# A nanobody at a proline-bearing helix of a DUF6916 protein

A proline, with its rigid, nonpolar ring, sits in a short helix near the N-terminus of the target, a DUF6916 family protein from Oceanicaulis. This helix and the strands and loops beside it formed the site for a designed nanobody. Every structure and outcome described here was computed, and no affinity was measured.

Target sequence, possibly a single domain: MTTIEKLTADIFKPLVGETFDMEGRSLTLKTVSEGKAPTPSLPTPFTLEFSGPEDFHPMSAYALSHDAIGSHDLLIHRVGPSDEPLFQIIFG

Starting nanobody: QVQLQESGGGLVQPGGSLRLSCAASGFISEHDLLRWYRQAPGEEREFVAFIFPIGGITNYADSVKGRFTISRDNGKNTLYLQMNSLKPEDTAVYFCVASDGNGRKSWGQGTQVTVSS

This is the structural model for those sequences.
Amino acid sequence: MTTIEKLTADIFKPLVGETFDMEGRSLTLKTVSEGKAPTPSLPTPFTLEFSGPEDFHPMSAYALSHDAIGSHDLLIHRVGPSDEPLFQIIFG
Amino acid sequence: QVQLQESGGGLVQPGGSLRLSCAASGFISEHDLLRWYRQAPGEEREFVAFIFPIGGITNYADSVKGRFTISRDNGKNTLYLQMNSLKPEDTAVYFCVASDGNGRKSWGQGTQVTVSS
């Protein structure tokens, strides 16, 4: 299975609303938010925001997978209210 | 919003080949994700293959790898699935789907592929 070597916002945008696996957990991609690169030579920063299990409290990097991207070890942060948690992965 | 129409399905013997087409009416961006899914009777819809036109990135379900090839024409309005070495297990309705940069999906109506001796 061929995997994507570089993850960009454009790869994730068509996957909004789809479910990803994170080491046995189902995360649903809600938004892809792009920032502005500090200089034109740097990649555009972006943030992925997922919904996911109320009992997931990440403390490290986890393998995120989906058929369209393969598997990637990514640092994930829990945000939002405890009864409606959101999870963010920040690129750049 | 694009409309998709599949064609090229039919009855074929095991070991045979078929080429499915998915014609798009309307705009398909190079940033859209284009996929084939299939559904056998009484089963859930199953991923077959995708193409990201930007970068020419493709991938396949393990069950079809090496036998199926997803591609797209130079005009970028037609998606193809070349299916070789067909097996009875490949019998299904095949659907194409396009996902835009907001995650909105457009599905085709499906084309029947039947692999039977």

Residues are numbered sequentially along each chain, without an antibody numbering scheme. In the starting model, the binder's CDR1 and CDR3 loops met the target's helix, around Pro14, and its strand residue Glu18. CDR2 lay against the target's N-terminal segment, Ile11 and the loop carrying Asp67 and Ala68. All substitutions were in the binder, and each candidate was compared with its parent, the best design up to that point.

## The helix and the neighboring loop

The first candidate carried S99F, in CDR3, where the serine had rested against the target's Pro14. The model expected binding to fall steeply, and it could not place the variant on the target with confidence. An aromatic ring can stack well on proline, but this position probably had too little room for one.

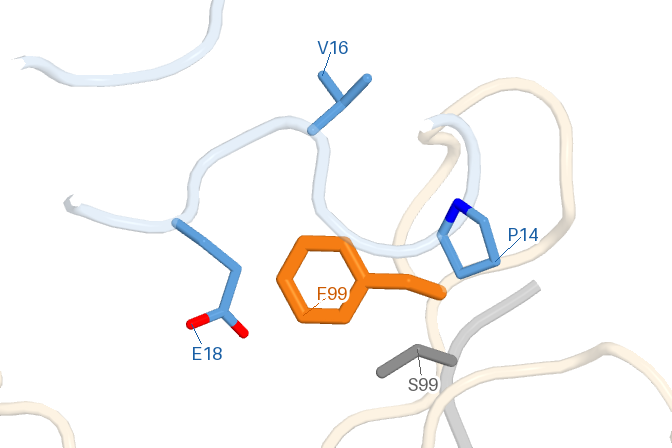
S99F near the target's Pro14, Val16 and Glu18, with the old side chain in gray, the new one in orange and target residues in blue. Here and below, any dashes link polar atoms that lie close in one sampled model; the discussion ignores those that don't recur across predictions.

F50N replaced a CDR2 phenylalanine that lay against the target's Asp67 and Ala68. This form of the binder was predicted to grip the target much more tightly, and it became the parent. Asn50 still touched Ala68 and now hydrogen-bonded to its backbone. The binder's Phe52 also reached the target's Ile69, although Asn59 lost its bond to the backbone of the target's Thr2. A compact amide plausibly suited the loop's exposed polar groups better than a bulky ring.

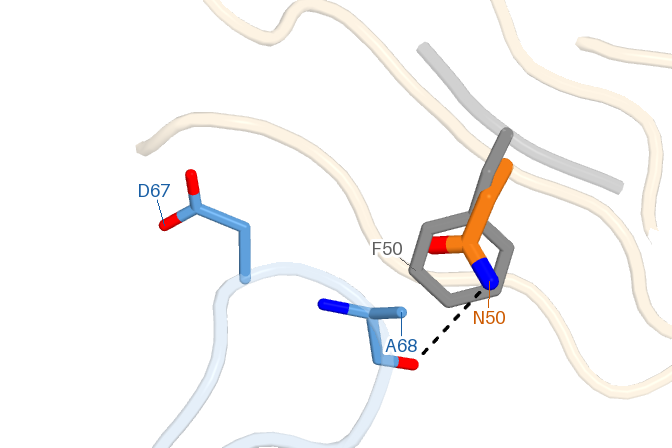
F50N beside the target's Asp67 and Ala68.

G103F added a ring to a CDR3 glycine whose backbone was hydrogen-bonded to that of the target's Lys13. In the prediction, the binder bearing it fell far short of the parent. Phe103 lay against the target's Val16 and Gly17, and the backbone bond was gone. The binder's Tyr37 and Ser99 gained hydrogen bonds to the target's Asp67 and Glu18, respectively, but Ser99 left Pro14. Accommodating a side chain seemed to have shifted the binder out of a better position.

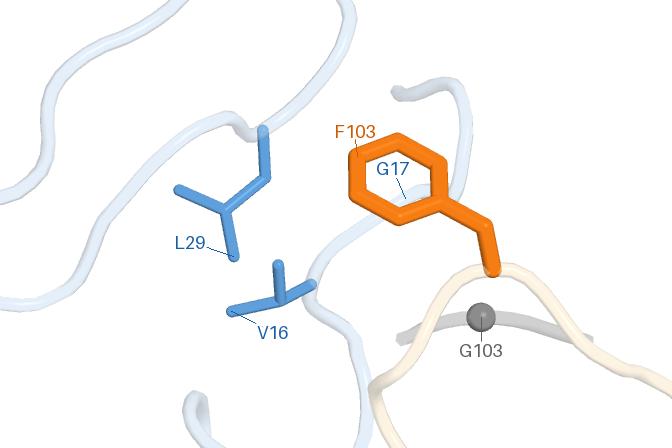
G103F with the target's Val16, Gly17 and Leu29, the old binder superimposed on the new pose.

N50Y+G101Y changed both the asparagine bonded to the target's Ala68 and a CDR3 glycine that only grazed its Lys13 and Pro14. Binding was expected to be far weaker than the parent's. Tyr50 kept the backbone bond and touched the target's Asp67 and Ala68, while Tyr101 made contact and hydrogen bonds with its Asp10 and Lys13. The binder's Phe52, however, lost touch with Ala68 and Ile69. The added bulk may have disturbed the fit, though neither substitution could be blamed individually.

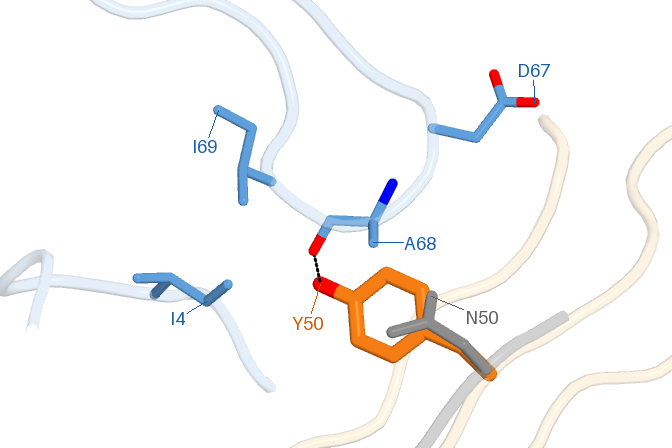
N50Y among the target's Ile4, Asp67, Ala68 and Ile69.

F52Y added a hydroxyl to the CDR2 ring nestled among the target's Ile4, Ile11, Ala68 and Ile69. The substitution was predicted to be beneficial, and it joined F50N in the parent. Tyr52 lay against Ile11 and hydrogen-bonded to its backbone. The likely advantage was that it kept a broad ring against a nonpolar patch while giving a main-chain polar group a partner.

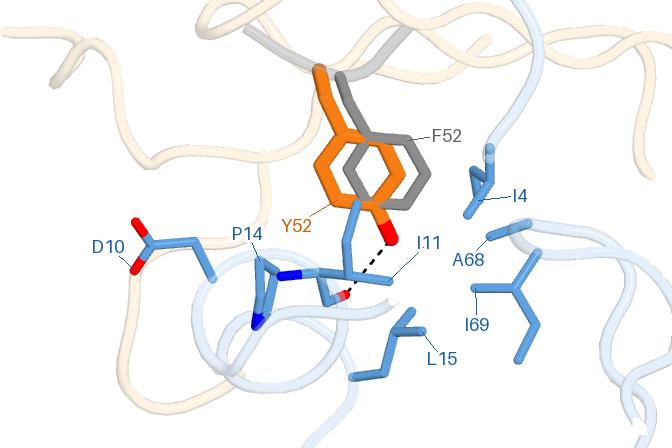
F52Y with the target's Ile4, Ile11, Ala68, Ile69 and nearby helix residues.

## CDR3 along the target's Glu18 and Lys13

K105V removed a CDR3 lysine that ran alongside the target's Glu18 and formed a salt bridge with it. The model expected a sharp drop in binding and found no dependable arrangement of the complex. Valine has neither the reach nor the positive charge of lysine, so loss of the ion pair was the likely cause.

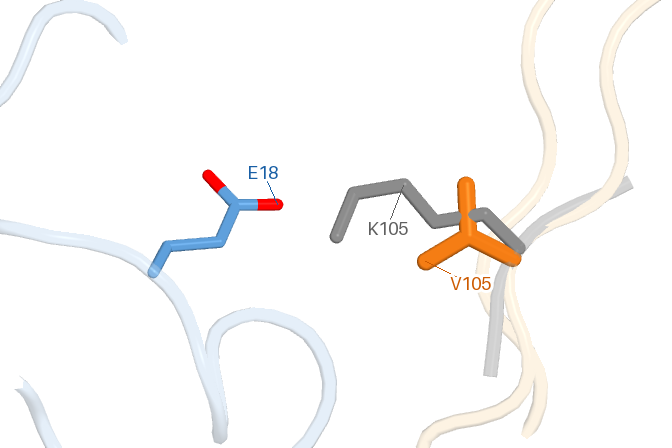
K105V near the target's Glu18, the variant superimposed on the earlier design's pose.

G103S placed a small polar side chain on the glycine bonded to the backbone of the target's Lys13. This form was predicted to hold the target much less tightly, and its placement was uncertain. Glycine permits close approaches and backbone angles that other residues resist, and either property could have mattered here.

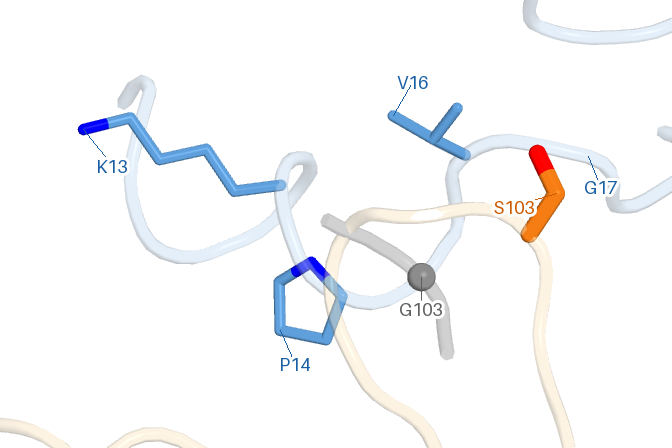
G103S beside the target's Lys13, Pro14, Val16 and Gly17.

## CDR2 and the target's N-terminal segment

P53L altered a CDR2 proline that had no persistent contact with the target. The binder bearing it performed about like the parent in the model, so it was not retained. Leu53 made no lasting contact either, which suggested that the loop could do without proline's rigidity.

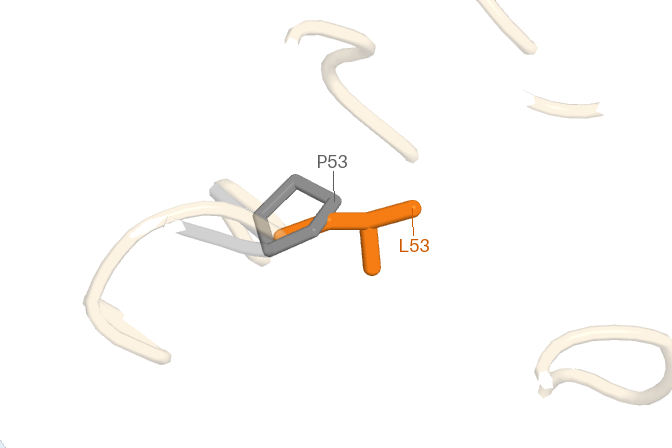
P53L, with no target residue near enough to be drawn.

I57R exchanged a CDR2 isoleucine that lay along the target's Thr2, Thr3 and Ile4. Expected binding was far weaker than the parent's, and no reliable complex emerged. A long, charged side chain was probably a poor replacement for a compact hydrocarbon covering this stretch.

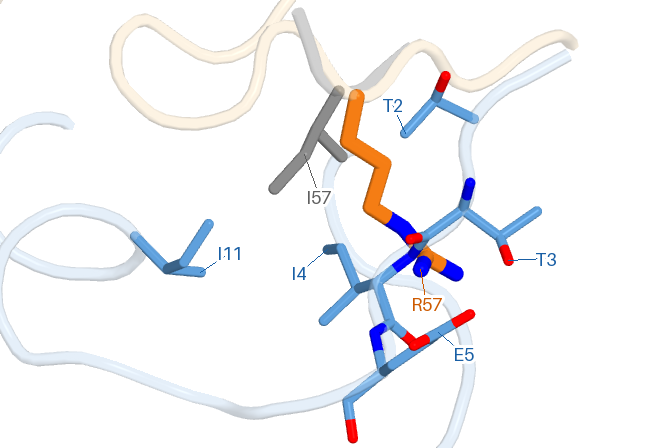
I57R near the target's Thr2 to Glu5 and Ile11, the variant superimposed on the earlier design's pose.

## Around the target's Pro14

S99I put a branched hydrocarbon in place of the serine touching the target's Pro14. The prediction was strongly detrimental, with no well-defined binding position. Isoleucine could complement proline chemically, so this result, like that for phenylalanine, pointed to a shortage of space.

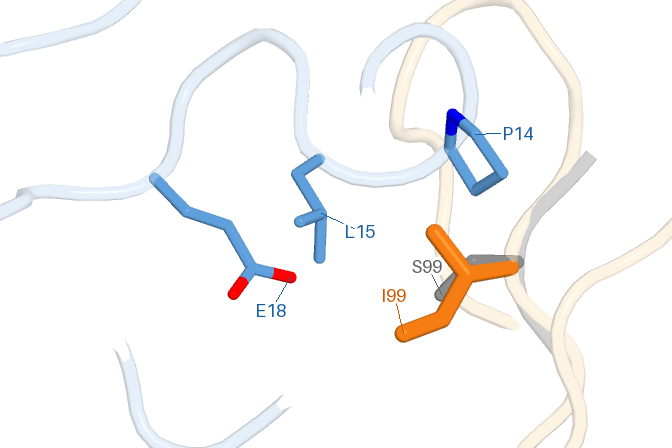
S99I near the target's Pro14, Leu15 and Glu18, the variant superimposed on the earlier design's pose.

G103A added just a methyl group to the glycine paired with the target's Lys13 backbone. The model expected binding to fall heavily and could not settle on a complex. With large, small, polar and nonpolar replacements all faring badly, the position appeared to need glycine itself.

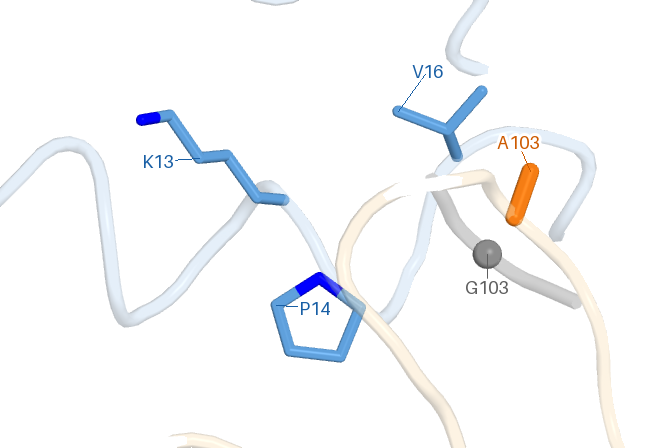
G103A near the target's Lys13, Pro14 and Val16, the variant superimposed on the earlier design's pose.

L33H replaced the CDR1 leucine in contact with the target's Pro14 and Leu15. This form was predicted to grip far more loosely, and the model gave it no trustworthy placement. A flat, polar imidazole probably could not match leucine's fit against two nonpolar side chains, and burying it would have cost interactions with water.

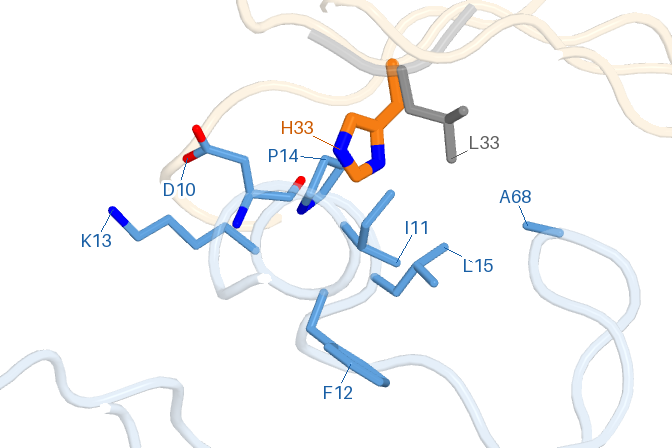
L33H near the target's Asp10 to Leu15 and Ala68, the variant superimposed on the earlier design's pose.

## The flanks of CDR2 and CDR1

N59I changed a CDR2 asparagine that, in this parent, hydrogen-bonded to the backbone of the target's Asp67. The candidate roughly matched the parent in predicted binding and was not carried forward. Ile59 touched the target's Ile4 instead, and a backbone bond between the binder's Thr58 and the target's Thr2 disappeared. The new nonpolar contact may have offset the lost polar ones.

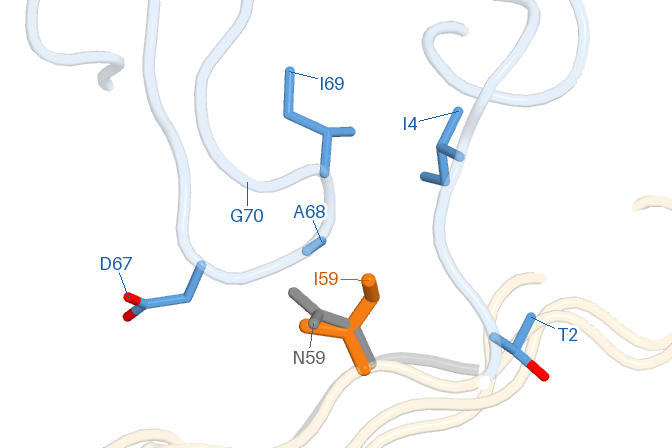
N59I among the target's Thr2, Ile4 and Asp67 to Gly70.

D32Y+P53L combined substitutions in CDR1 and CDR2, at positions that made no consistent contact with the target. Binding was expected to be stronger than the parent's, and both were kept. Neither new side chain engaged the target steadily. The binder's Ile54 gained contact with the target's Asp10, while backbone-directed bonds from Asn50 to Ala68 and from Thr58 to Thr2 were lost.

These contacts did not readily explain the gain. Because P53L alone had been neutral in the same parent, the benefit presumably came from D32Y or from the pairing, perhaps through a change in loop shape.

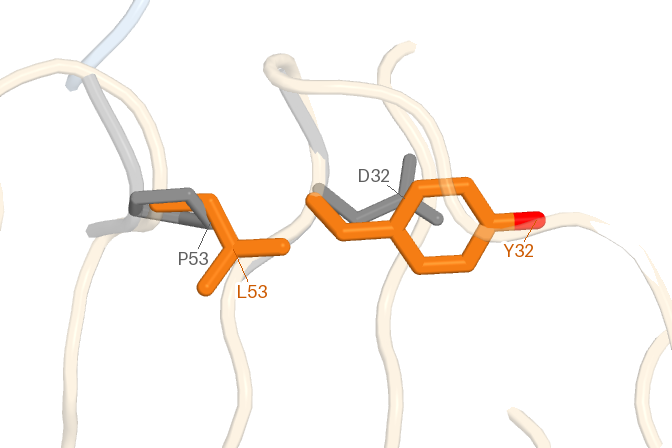
D32Y+P53L, with no target residue near enough to be drawn.

## Across the helix, from the target's Glu18 to Ile11

S99Y introduced a tyrosine where the serine met the target's Pro14. It was predicted to be detrimental to binding. Tyr99 reached the target's Pro14, Leu15 and Glu18, but the binder's Gly103 lost its backbone bond to Lys13, and Lys105 no longer lay against Glu18. The ring apparently made room for itself by displacing more useful CDR3 interactions.

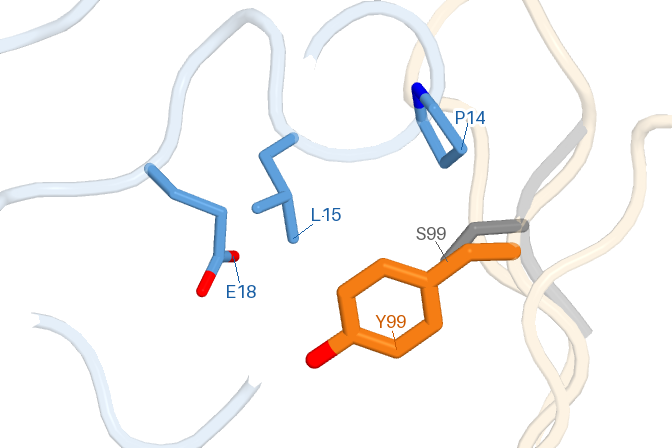
S99Y beside the target's Pro14, Leu15 and Glu18.

D100F replaced a CDR3 aspartate that only brushed the target's Lys13 and Pro14. The model expected binding to fall. Phe100 was just as peripheral, but other contacts shifted. The binder's Tyr32 met the target's Pro14, and Asn50 regained its bond to Ala68, while Leu33 parted from Leu15, Tyr52 from Ala68 and Ile54 from Asp10. The cost was probably indirect, arising from a less snug fit elsewhere.

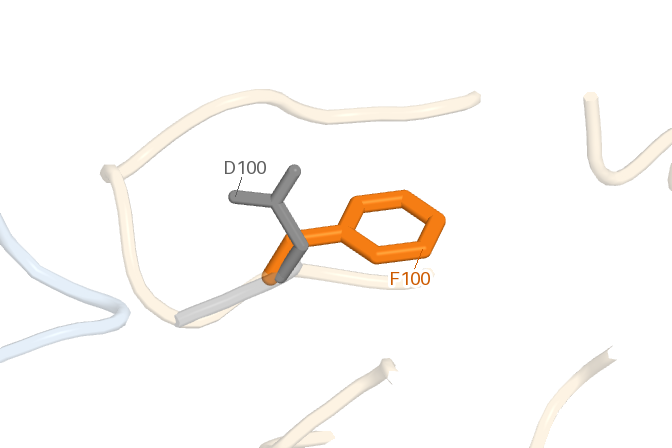
D100F, with no target residue near enough to be drawn.

R35N removed the CDR1 arginine that formed the other salt bridge to the target's Glu18. The predicted grip was much weaker, and the binder's position could not be established. Short, neutral asparagine presumably could not replace the ion pair. Together with K105V, this suggested that neither positive residue was enough alone.

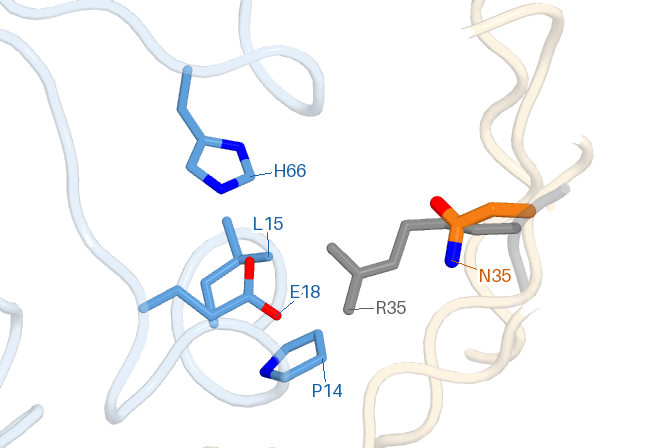
R35N near the target's Pro14, Leu15, Glu18 and His66.

S99R put a long, positive side chain in place of the serine against the target's Pro14. The binder bearing it was predicted to underperform the parent by a wide margin, with no convincing docked structure. Although the target's Glu18 was close, any attraction seemed unable to make up for crowding. Every replacement tried here was larger than serine, and every one lowered predicted binding.

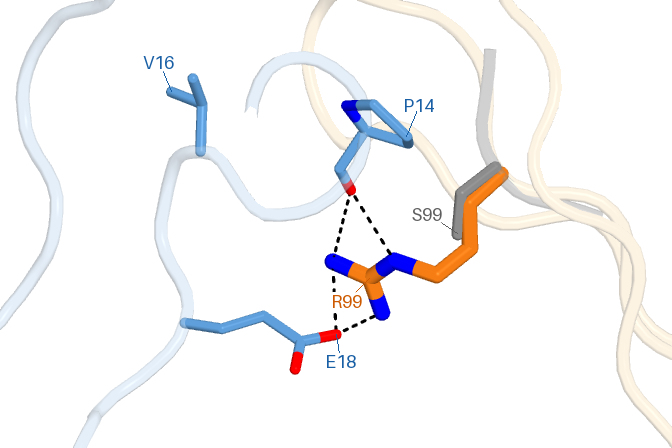
S99R near the target's Pro14, Val16 and Glu18.

Y52V shortened the tyrosine that touched the target's Ile4, Ile11 and Ala68 and hydrogen-bonded to the Ile11 backbone. Binding was expected to be far weaker than the parent's. Val52 only skimmed Ile4 and Ile11 and had no hydroxyl to offer. Hydrophobicity alone was apparently insufficient, since the patch also seemed to require the reach of a ring.

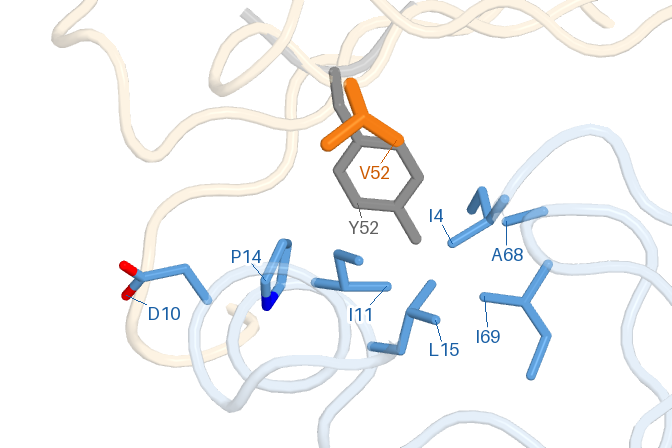
Y52V with the target's Ile4, Ile11, Ala68, Ile69 and nearby helix residues.

## The interface as a whole

The best design carried D32Y+F50N+F52Y+P53L. It was predicted to bind far better than the starting nanobody, and its interface was modelled with confidence.

Final nanobody: QVQLQESGGGLVQPGGSLRLSCAASGFISEHYLLRWYRQAPGEEREFVANIYLIGGITNYADSVKGRFTISRDNGKNTLYLQMNSLKPEDTAVYFCVASDGNGRKSWGQGTQVTVSS

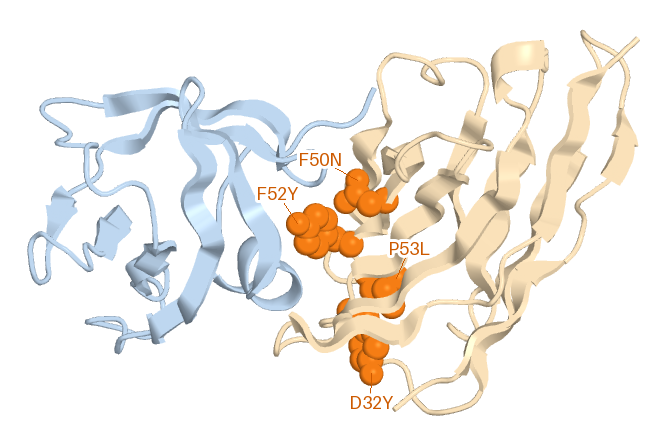
The whole final complex, with the target in pale blue, the binder in pale orange and side chains that differ from the start as orange spheres.

At the target's helix, the predictions favored a close fit: a nonpolar leucine at binder position 33 against Pro14 and Leu15, a small serine at 99 against Pro14, and glycine at 103 for the backbone bond to Lys13. At the target's Glu18, they favored two long, positive partners, Arg35 and Lys105.

In CDR2, the preferred residue at 52 was tyrosine, which covered the target's Ile4, Ile11 and Ala68 and bonded to the Ile11 backbone. At 50, a compact asparagine beside Ala68 was preferred to phenylalanine, although its hydrogen bond was absent from the final model. The binder's Phe47 and Asn59 met the target's Asp67, and Ile54 met Asp10. Positions 53 and 59 each tolerated a hydrophobic replacement, and Tyr32 was favored in combination with Leu53, for reasons that remained unclear.

The predictions argued against enlarging Ser99, adding any side chain at 103, removing either charge facing the target's Glu18 or shrinking the ring at 52. They also disfavored histidine at 33, arginine at 57 and phenylalanine at 100. Above all, they favored preserving the close fit along the helix, since bulky side chains that gained contacts of their own repeatedly cost others.